# Fitting a nanobody to a mixed polar and nonpolar surface

How can one binder satisfy both oily and charged neighbors? On EBY57_06105, a UPF0102 protein from Actinomycetota, a helix mixes alanines and other nonpolar residues with arginines, beside an aspartate-bearing loop and a strand. A nanobody must cover the nonpolar patches without leaving buried charges unpaired.

Target sequence: MADSYRRGVLAERRVALNYQRCGFVVLERNWRCRAGELDLIVARDSTLVIVEVKWRRSAHFGGPAAAVTETKQSRMRAATAIWLAEHPEWSQRDDVAMRFDVAAVTGGEINILESAF

Starting nanobody: QVQLQESGGGLVQPGGSLRLSCAASGTFIKLLVLGWYRQAPGKERELVASIADEDIPNYAESVEGRFTISRDNVKNTLYLQMNSLKPEDTAMYYCRDLFRGSWGQGTQVTVSS

Co-folded model of the target and the binder:
């Protein structure tokens, strides 16, 4: 298993700790279903956040690196719907606010784009 | 603002079928992640079926194989086809945008022997 896999795991752990320092609890890590995979699901009070973690090993990738493609957004929404079906403690609440964040990890920096899509 | 209106409920015998409708206005339903919930007397609401982008469906175990969720983007309407109905399916049924949390008035389904 390559260094990129281990660095991806470390990036996700760092992002999770960043949310935890802000008062969030981690509900899921690398949750999988037939529609796809969700990197992190975190919650605070009535706020539920699905986080896509994007890690870059080097700066040679061009363009806006934090962008999530339309196809990926669709799969994330579908996976979230499945997760909600399995978690009535969240899907039955009237007061839940949901959002999709992107956490861009480059070297030692974490940049969170809240409500990215 | 998105508005959802349920219809199609009624009284039916065990083994029977019903088709529920959820008419949407204020947006196109293809842009939403929609689901059907139900609430039986004395019970919590439960998600029984959902449909997401590209018509990917999901079902609760209790209704798998008996219920079919679908949508008609031209009519801007979500459907729930309920077959092989059981008394345990008796409930108020609601359609909902899963991410925004708004609840409608619901439509009553009663399955009685």
């Amino acid at each position: 298993m390559a260094d990129s896999y281990r660095r991806g795991v470390l990036a996700e752990r760092r992002v999770a700790l960043n949310y935890q320092r802000c008062g969030f609890v981690v509900l899921e890590r690398n949750w999988r279903c037939r529609a796809g995979e969700l990197d992190l699901i975190v919650a605070r009070d009535s706020t539920l956040v699905i986080v896509e973690v994007k890690w870059r090993r080097s700066a040679h990738f061009g363009g806006p690196a934090a962008a999530v493609t339309e196809t990926k957004q669709s799969r994330m929404r579908a996976a979230t719907a499945i997760w909600l079906a399995e978690h009535p403690e969240w899907s039955q609440r009237d007061d839940v606010a949901m959002r999709f964040d992107v956490a861009a990890v480059t070297g030692g920096e974490i940049n969170i784009l809240e409500s990215a899509f | 603002q998105v508005q959802l209106q349920e219809s199609g409920g009624g009284l039916v015998q065990p083994g029977g079928s019903l088709r529920l409708s959820c008419a949407a206005s204020g947006t196109f339903i293809k842009l939403l992640v929609l689901g059907w919930y139900r609430q039986a007397p004395g019970k919590e609401r439960e998600l029984v079926a959902s449909i997401a982008d590209e018509d990917i469906p999901n079902y609760a175990e209790s209704v798998e194989g008996r219920f079919t969720i679908s949508r008609d983007n031209v009519k801007n309407t979500l459907y729930l086809q309920m077959n092989s109905l059981k008394p345990e399916d008796t409930a108020m049924y609601y359609c909902r945008d899963l991410f925004r949390g708004s609840w409608g008035q619901g439509t009553q389904v009663t399955v009685s022997s």

All structures and binding changes here are computed by a model, not measured. Numbering runs sequentially along each chain, without an antibody numbering scheme. Mutations are always in the binder, and each mutant is built from and compared with the running best, initially the starting nanobody.

## 1. Leu98Glu

What does Leu98Glu, in CDR3, do to binding?

Prediction: It is computed to be unfavorable. Leucine rests against target Ala81, whereas the mutant cannot be placed reliably. A carboxylate probably finds no partner on this nonpolar patch.

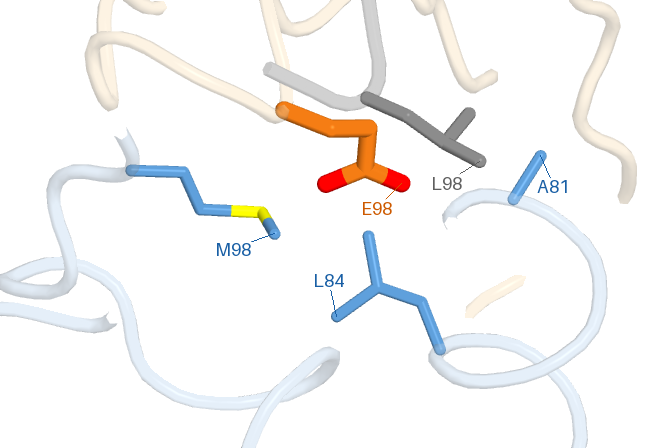
Leu98Glu with target Ala81, Leu84 and Met98; in the close-ups, old side chains are gray, new ones orange and target residues blue. In every panel, a dashed line is a polar contact in that particular model; the text follows the consensus of the predictions, so the two can differ.

## 2. Pro57Trp

How does Pro57Trp, in CDR2, fare?

Prediction: Computed binding is essentially unchanged, and the mutation is not kept. Both residues hydrogen-bond to target Arg34 through their backbone, which may explain the tolerance. Binder Ile56 gains packing with target Ala78, while binder Asp53 loses its packing with target Ser74 and salt bridge to target Arg77.

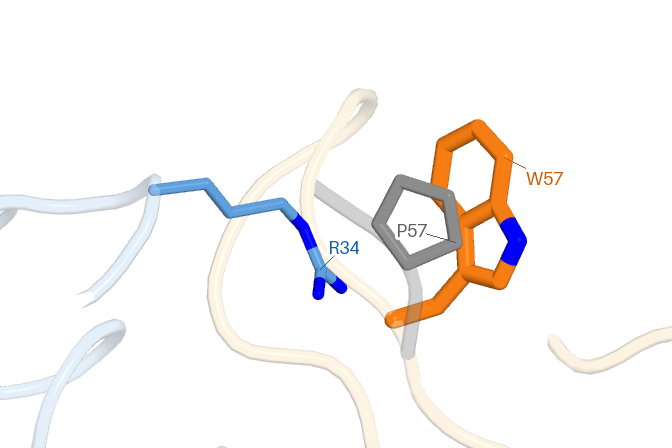
Pro57Trp beside target Arg34.

## 3. Asp53Gly and Leu98Ile

What follows from pairing Asp53Gly in CDR2 with Leu98Ile in CDR3?

Prediction: The pair is predicted to impair binding, and its placement is uncertain. Glycine cannot reproduce the aspartate's side-chain bonds to target Ser74 and Arg77, and isoleucine reshapes the residue facing target Ala81. Either could be responsible.

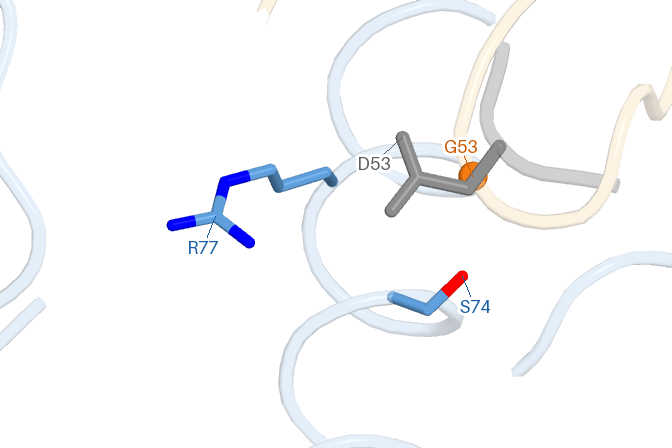
Asp53Gly with target Ser74 and Arg77.

## 4. Val33Trp and Asn58Asp

What happens with Val33Trp in CDR1 and Asn58Asp in CDR2?

Prediction: Together they are computed to be unfavorable. Valine lies against target Arg77 and asparagine against target Ile82, but no dependable complex emerges for the mutant. Crowding by tryptophan and a charge beside isoleucine are both plausible causes.

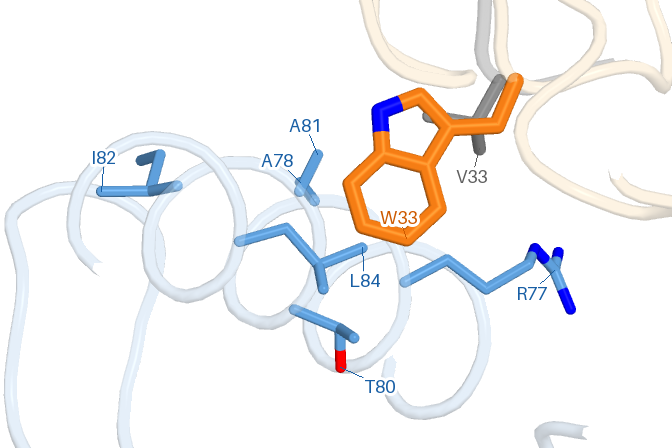
Val33Trp, overlaid on the earlier design's pose, near target Arg77, Thr80 and Ala81.

## 5. Ile56Thr and Pro57Thr

How do the adjacent CDR2 mutations Ile56Thr and Pro57Thr affect binding?

Prediction: They are predicted to improve binding, and this mutant becomes the running best. Isoleucine only grazes target Arg34 and Ala78, whereas Thr56 settles against target Ala78 and Ile82. Position 57 trades its backbone hydrogen bond to target Arg34 for a faint contact. The loop may sit more snugly, though neither mutation can be credited alone.

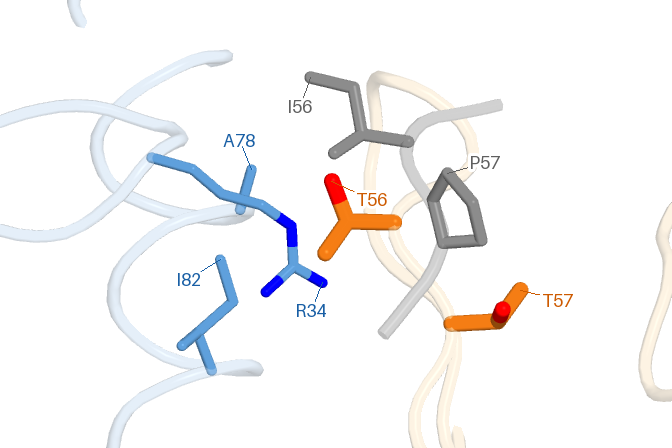
Ile56Thr and Pro57Thr with target Arg34, Ala78 and Ile82.

## 6. Glu54Trp

What is the effect of Glu54Trp, in CDR2?

Prediction: This mutation is computed to be favorable and joins the running best. Glutamate has no lasting contact, while tryptophan lies across target Thr71, Ser74 and Arg75. Its broad ring probably helps by covering more of the helix, since even polar side chains offer carbon atoms for packing.

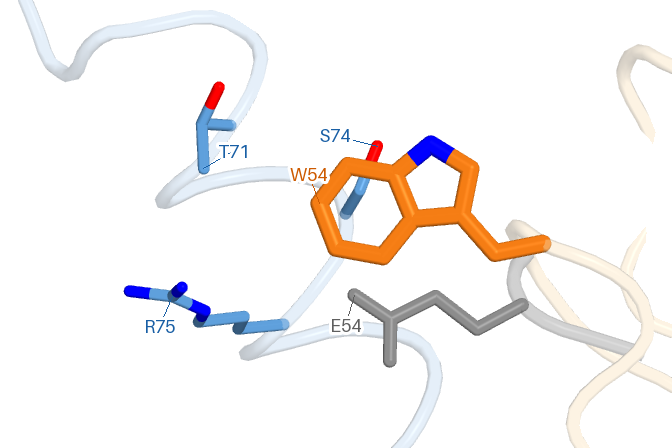
Glu54Trp with target Thr71, Ser74 and Arg75.

## 7. Asn58Val

How does Asn58Val, in CDR2, compare?

Prediction: It is predicted to impair binding. Asparagine only brushes target Arg34 and Ala85; valine packs against target Ile82 and Ala85, and binder Thr56 picks up packing with that isoleucine. However, binder Trp54 loses target Thr71 and Arg75, and binder Leu98 loses target Ala81. The local gain seems to cost more elsewhere.

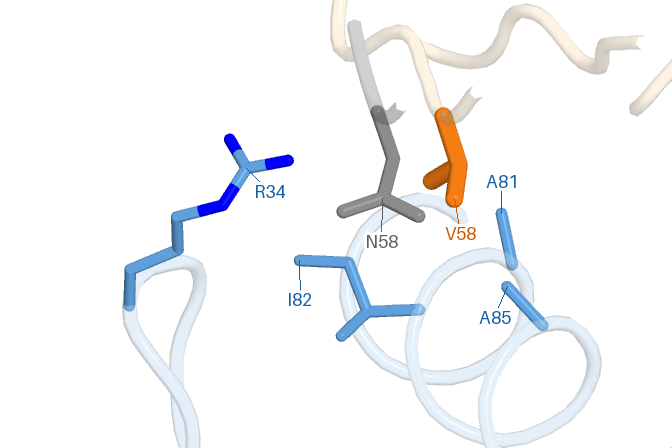
Asn58Val with target Arg34, Ile82 and Ala85.

## 8. Arg96Asp

What does Arg96Asp, in CDR3, do?

Prediction: The reversal of charge is computed to be strongly unfavorable, leaving the binding mode unresolved. Arginine's light contacts with target Arg93 and Asp94 do not account for so large an effect. Repulsion from the target's acidic loop is one possibility.

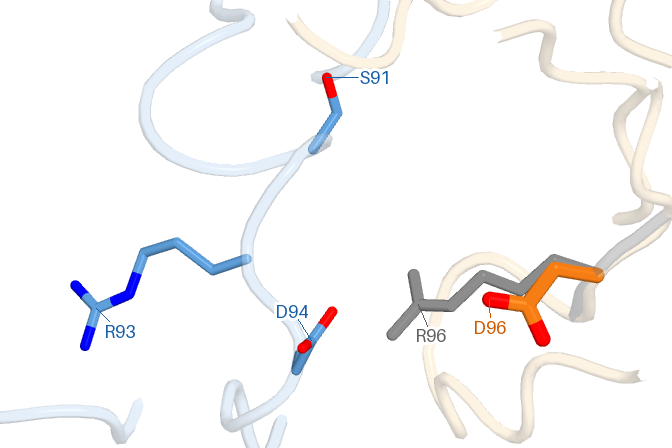
Arg96Asp, overlaid on the earlier design's pose, near target Ser91, Arg93 and Asp94.

## 9. Ala52Asn

How does binding respond to Ala52Asn, in CDR2?

Prediction: It is predicted to impair binding severely. Alanine meets target Ala78, methyl against methyl, and the mutant has no trustworthy placement. A larger, polar amide may not fit that close contact.

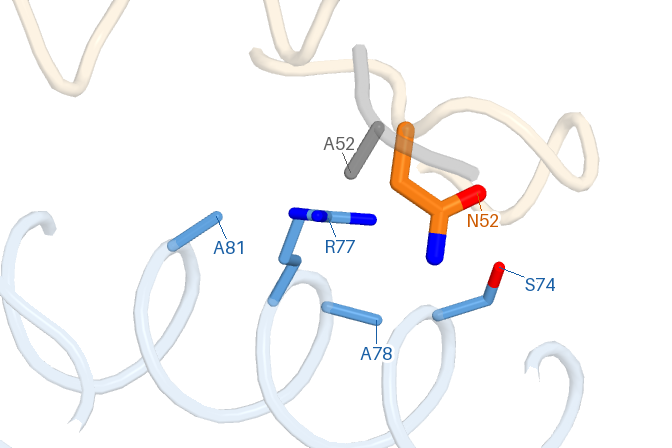
Ala52Asn with target Ser74, Arg77, Ala78 and Ala81.

## 10. Ala52Gly

What about Ala52Gly at the same position?

Prediction: It is computed to be highly unfavorable, with no clear pose. Glycine removes the methyl that meets target Ala78 and may loosen the loop. Small size alone appears insufficient.

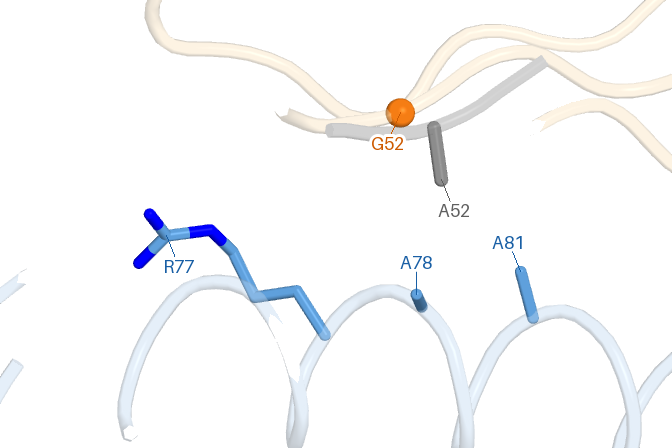
Ala52Gly with target Arg77, Ala78 and Ala81.

## 11. Asp53Ser and Arg100Ser

What comes of Asp53Ser in CDR2 with Arg100Ser in CDR3?

Prediction: The combination is predicted to impair binding greatly, and its orientation is uncertain. Binder Arg100 has no persistent contact, whereas binder Asp53 hydrogen-bonds to target Ser74 and forms a salt bridge with target Arg77. Losing that carboxylate is the likelier cause, but the pair cannot establish it.

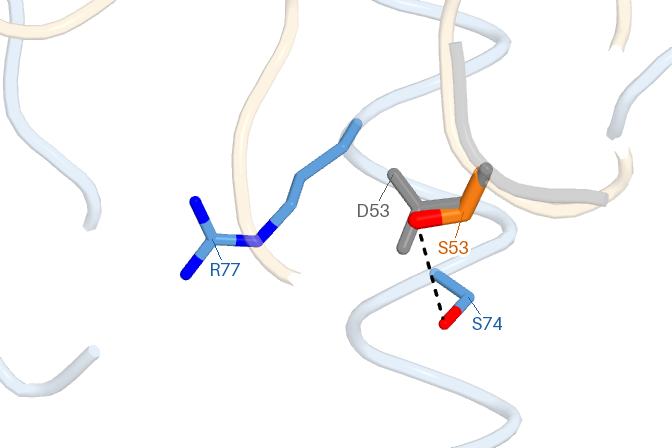
Asp53Ser with target Ser74 and Arg77.

## 12. Asp53Trp

How does Asp53Trp fare on its own?

Prediction: It is computed to be strongly unfavorable, and the model finds no convincing complex. A bulky, neutral ring replaces the charged partner of target Ser74 and Arg77. Lost polar bonds, crowding or both could explain this.

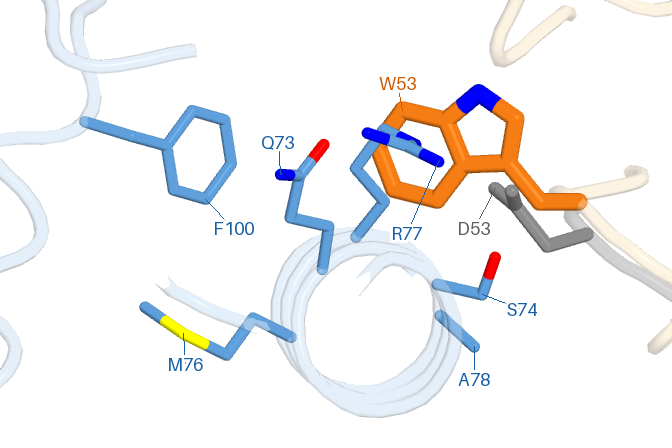
Asp53Trp, overlaid on the earlier design's pose, near target Gln73, Ser74 and Arg77.

## 13. Asp53Asn and Phe99His

What results from Asp53Asn in CDR2 and Phe99His in CDR3?

Prediction: They are predicted to impair binding sharply, with no reliable pose. Asparagine keeps aspartate's shape but lacks the charge that pairs with target Arg77. Histidine adds polarity where phenylalanine contacts target Arg77, Thr80, Leu84, Met98 and Phe100. Their effects cannot be separated.

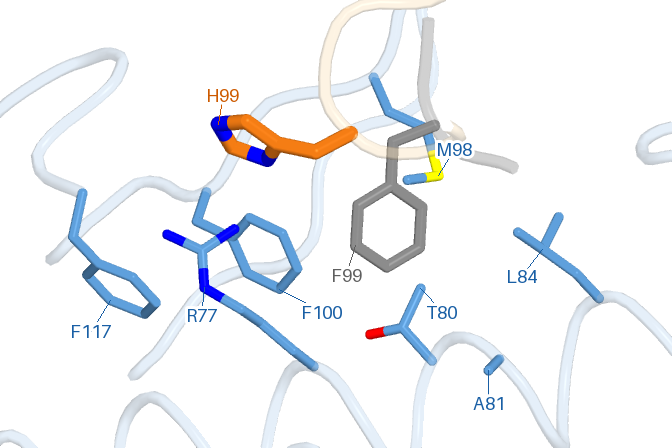
Phe99His with target Arg77, Thr80, Leu84, Met98 and Phe100.

## 14. Leu98Ile

What does Leu98Ile do by itself?

Prediction: This swap of isomers is computed to be unfavorable. Leucine packs against target Ala81 and Leu84, while isoleucine only skims target Leu84 and Met98. Branching nearer the backbone apparently fits less well, so shape seems to matter alongside hydrophobicity.

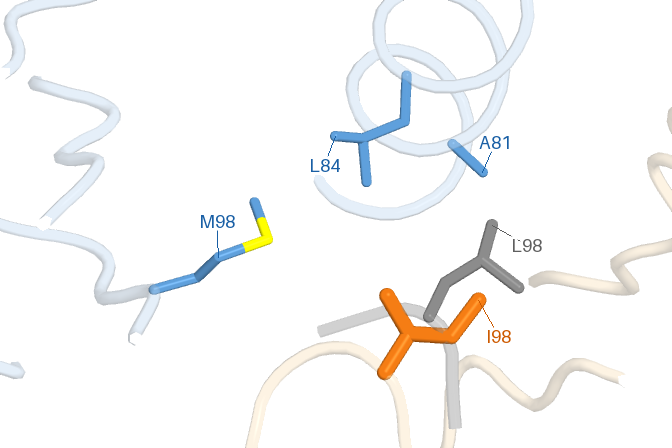
Leu98Ile with target Ala81, Leu84 and Met98.

## 15. Ala52Trp

How does Ala52Trp, in CDR2, affect binding?

Prediction: It is predicted to impair binding severely, and the mutant cannot be positioned with confidence. Together with the asparagine and glycine results, this suggests that the space opposite target Ala78 suits just a methyl group.

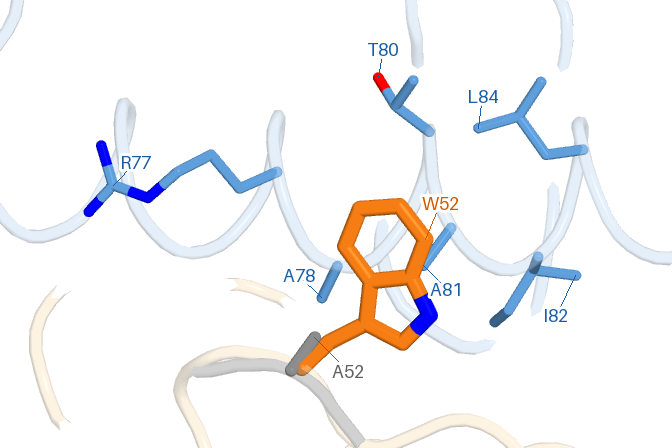
Ala52Trp, overlaid on the earlier design's pose, near target Arg77, Ala78 and Ala81.

## 16. Thr56Asp and Leu98His

What happens when Thr56Asp in CDR2 accompanies Leu98His in CDR3?

Prediction: The pair is computed to be highly unfavorable, and no dependable arrangement emerges. Threonine contacts target Ala78, and leucine contacts target Ala81 and Leu84. Both replacements bring more polarity to nonpolar surfaces, so either or both may be costly.

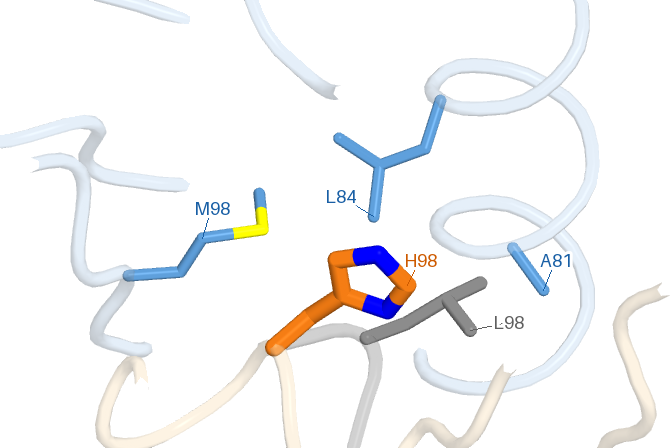
Leu98His with target Ala81, Leu84 and Met98.

## 17. Phe99Ile

What is the effect of Phe99Ile, in CDR3?

Prediction: It is predicted to improve binding greatly and enters the running best. Isoleucine gives up phenylalanine's packing with target Arg77, Thr80 and Leu84, keeps target Met98 and Phe100, and adds a backbone-to-backbone hydrogen bond with target Met98. The smaller, strand-favoring residue may let CDR3 approach the target strand more closely.

Elsewhere, binder Val33 gains packing with target Ala81, binder Thr56 packs against target Ile82, and binder Arg96 hydrogen-bonds to the backbone of target Ser91. Binder Leu47 and Leu98 lose target Ala85 and Ala81, respectively.

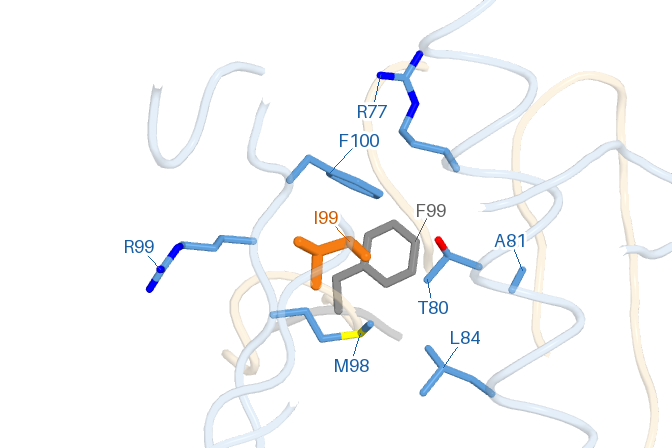
Phe99Ile with target Arg77, Thr80, Leu84, Met98 and Phe100.

## 18. Leu31Gln and Gly101Ile

How do Leu31Gln in CDR1 and Gly101Ile in CDR3 fare together?

Prediction: They are computed to be unfavorable. Position 31 stays in marginal contact with target Arg77. Glycine only grazes target Val96, whereas isoleucine packs against target Asp95, Val96 and Ala97. Yet binder Arg96 and Trp103 lose their hydrogen bonds to the backbone of target Asp94. Those losses may outweigh the new packing, though neither mutation is tested alone.

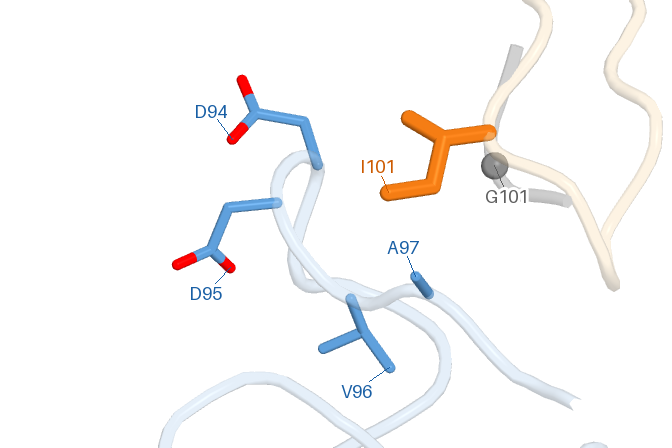
Gly101Ile with target Asp94, Asp95, Val96 and Ala97.

## 19. Ser50Arg and Asn58Gly

What do Ser50Arg and Asn58Gly, both in CDR2, do?

Prediction: They are predicted to impair binding greatly, leaving the pose uncertain. A long, charged arginine replaces a serine that just reaches target Ala81, and glycine removes the side chain resting against target Ala85. Crowding, lost packing or both may contribute.

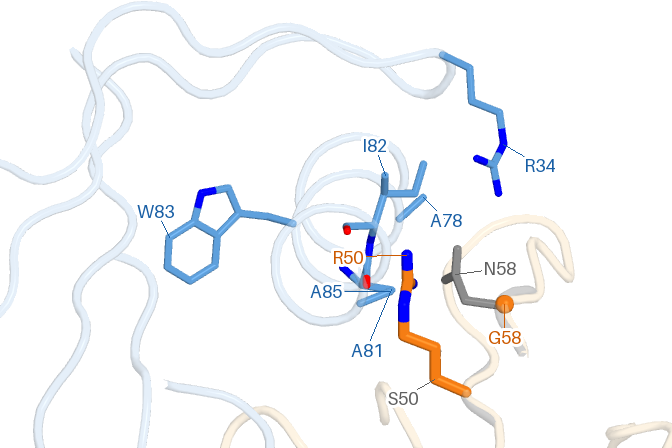
Asn58Gly and Ser50Arg, overlaid on the earlier design's pose, near target Ala81, Ile82 and Ala85.

## The final design

The overall best is mutant 17, carrying Glu54Trp, Ile56Thr, Pro57Thr and Phe99Ile. It is predicted to bind far better than the starting nanobody, with a confidently modelled interface.

Final sequence: QVQLQESGGGLVQPGGSLRLSCAASGTFIKLLVLGWYRQAPGKERELVASIADWDTTNYAESVEGRFTISRDNVKNTLYLQMNSLKPEDTAMYYCRDLIRGSWGQGTQVTVSS

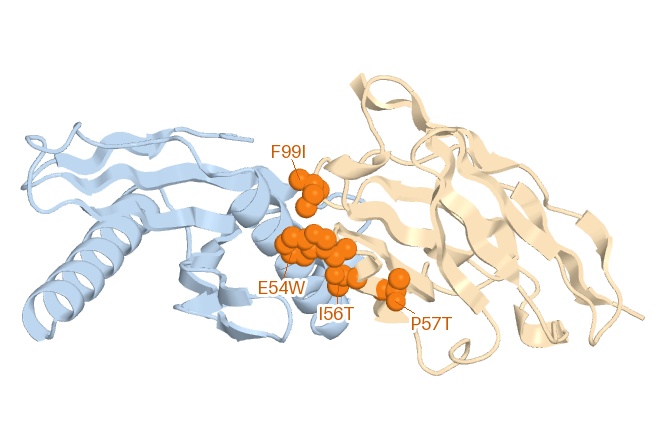
The whole final complex, with the target pale blue, the binder pale orange and side chains that differ from the start as orange spheres.

## What this target wants from a binder

Along the helix, the predictions favor binder Asp53 bonding to target Ser74 and Arg77, a broad Trp54 ring over target Thr71, Ser74 and Arg75, and a methyl-sized Ala52. Compact side chains complete this face: binder Val33 against target Arg77 and Ala81, Thr56 against target Ala78 and Ile82, and Asn58 against target Ala85. Binder Thr57 reaches target Arg34 through its backbone.

In CDR3, they favor leucine at 98 against target Leu84, and isoleucine at 99 against target Met98 and Phe100, with backbone pairing to the strand. Around target Ser91 to Val96, they favor polar partners: binder Arg96, Tyr37 and Trp103 hydrogen-bond to the backbone, and binder Arg45 forms a salt bridge with target Asp94.

They disfavor resizing binder Ala52, replacing Asp53 with a bulky neutral residue, placing an acid at 96 or 98, moving the branch point of Leu98, and adding packing that displaces existing contacts.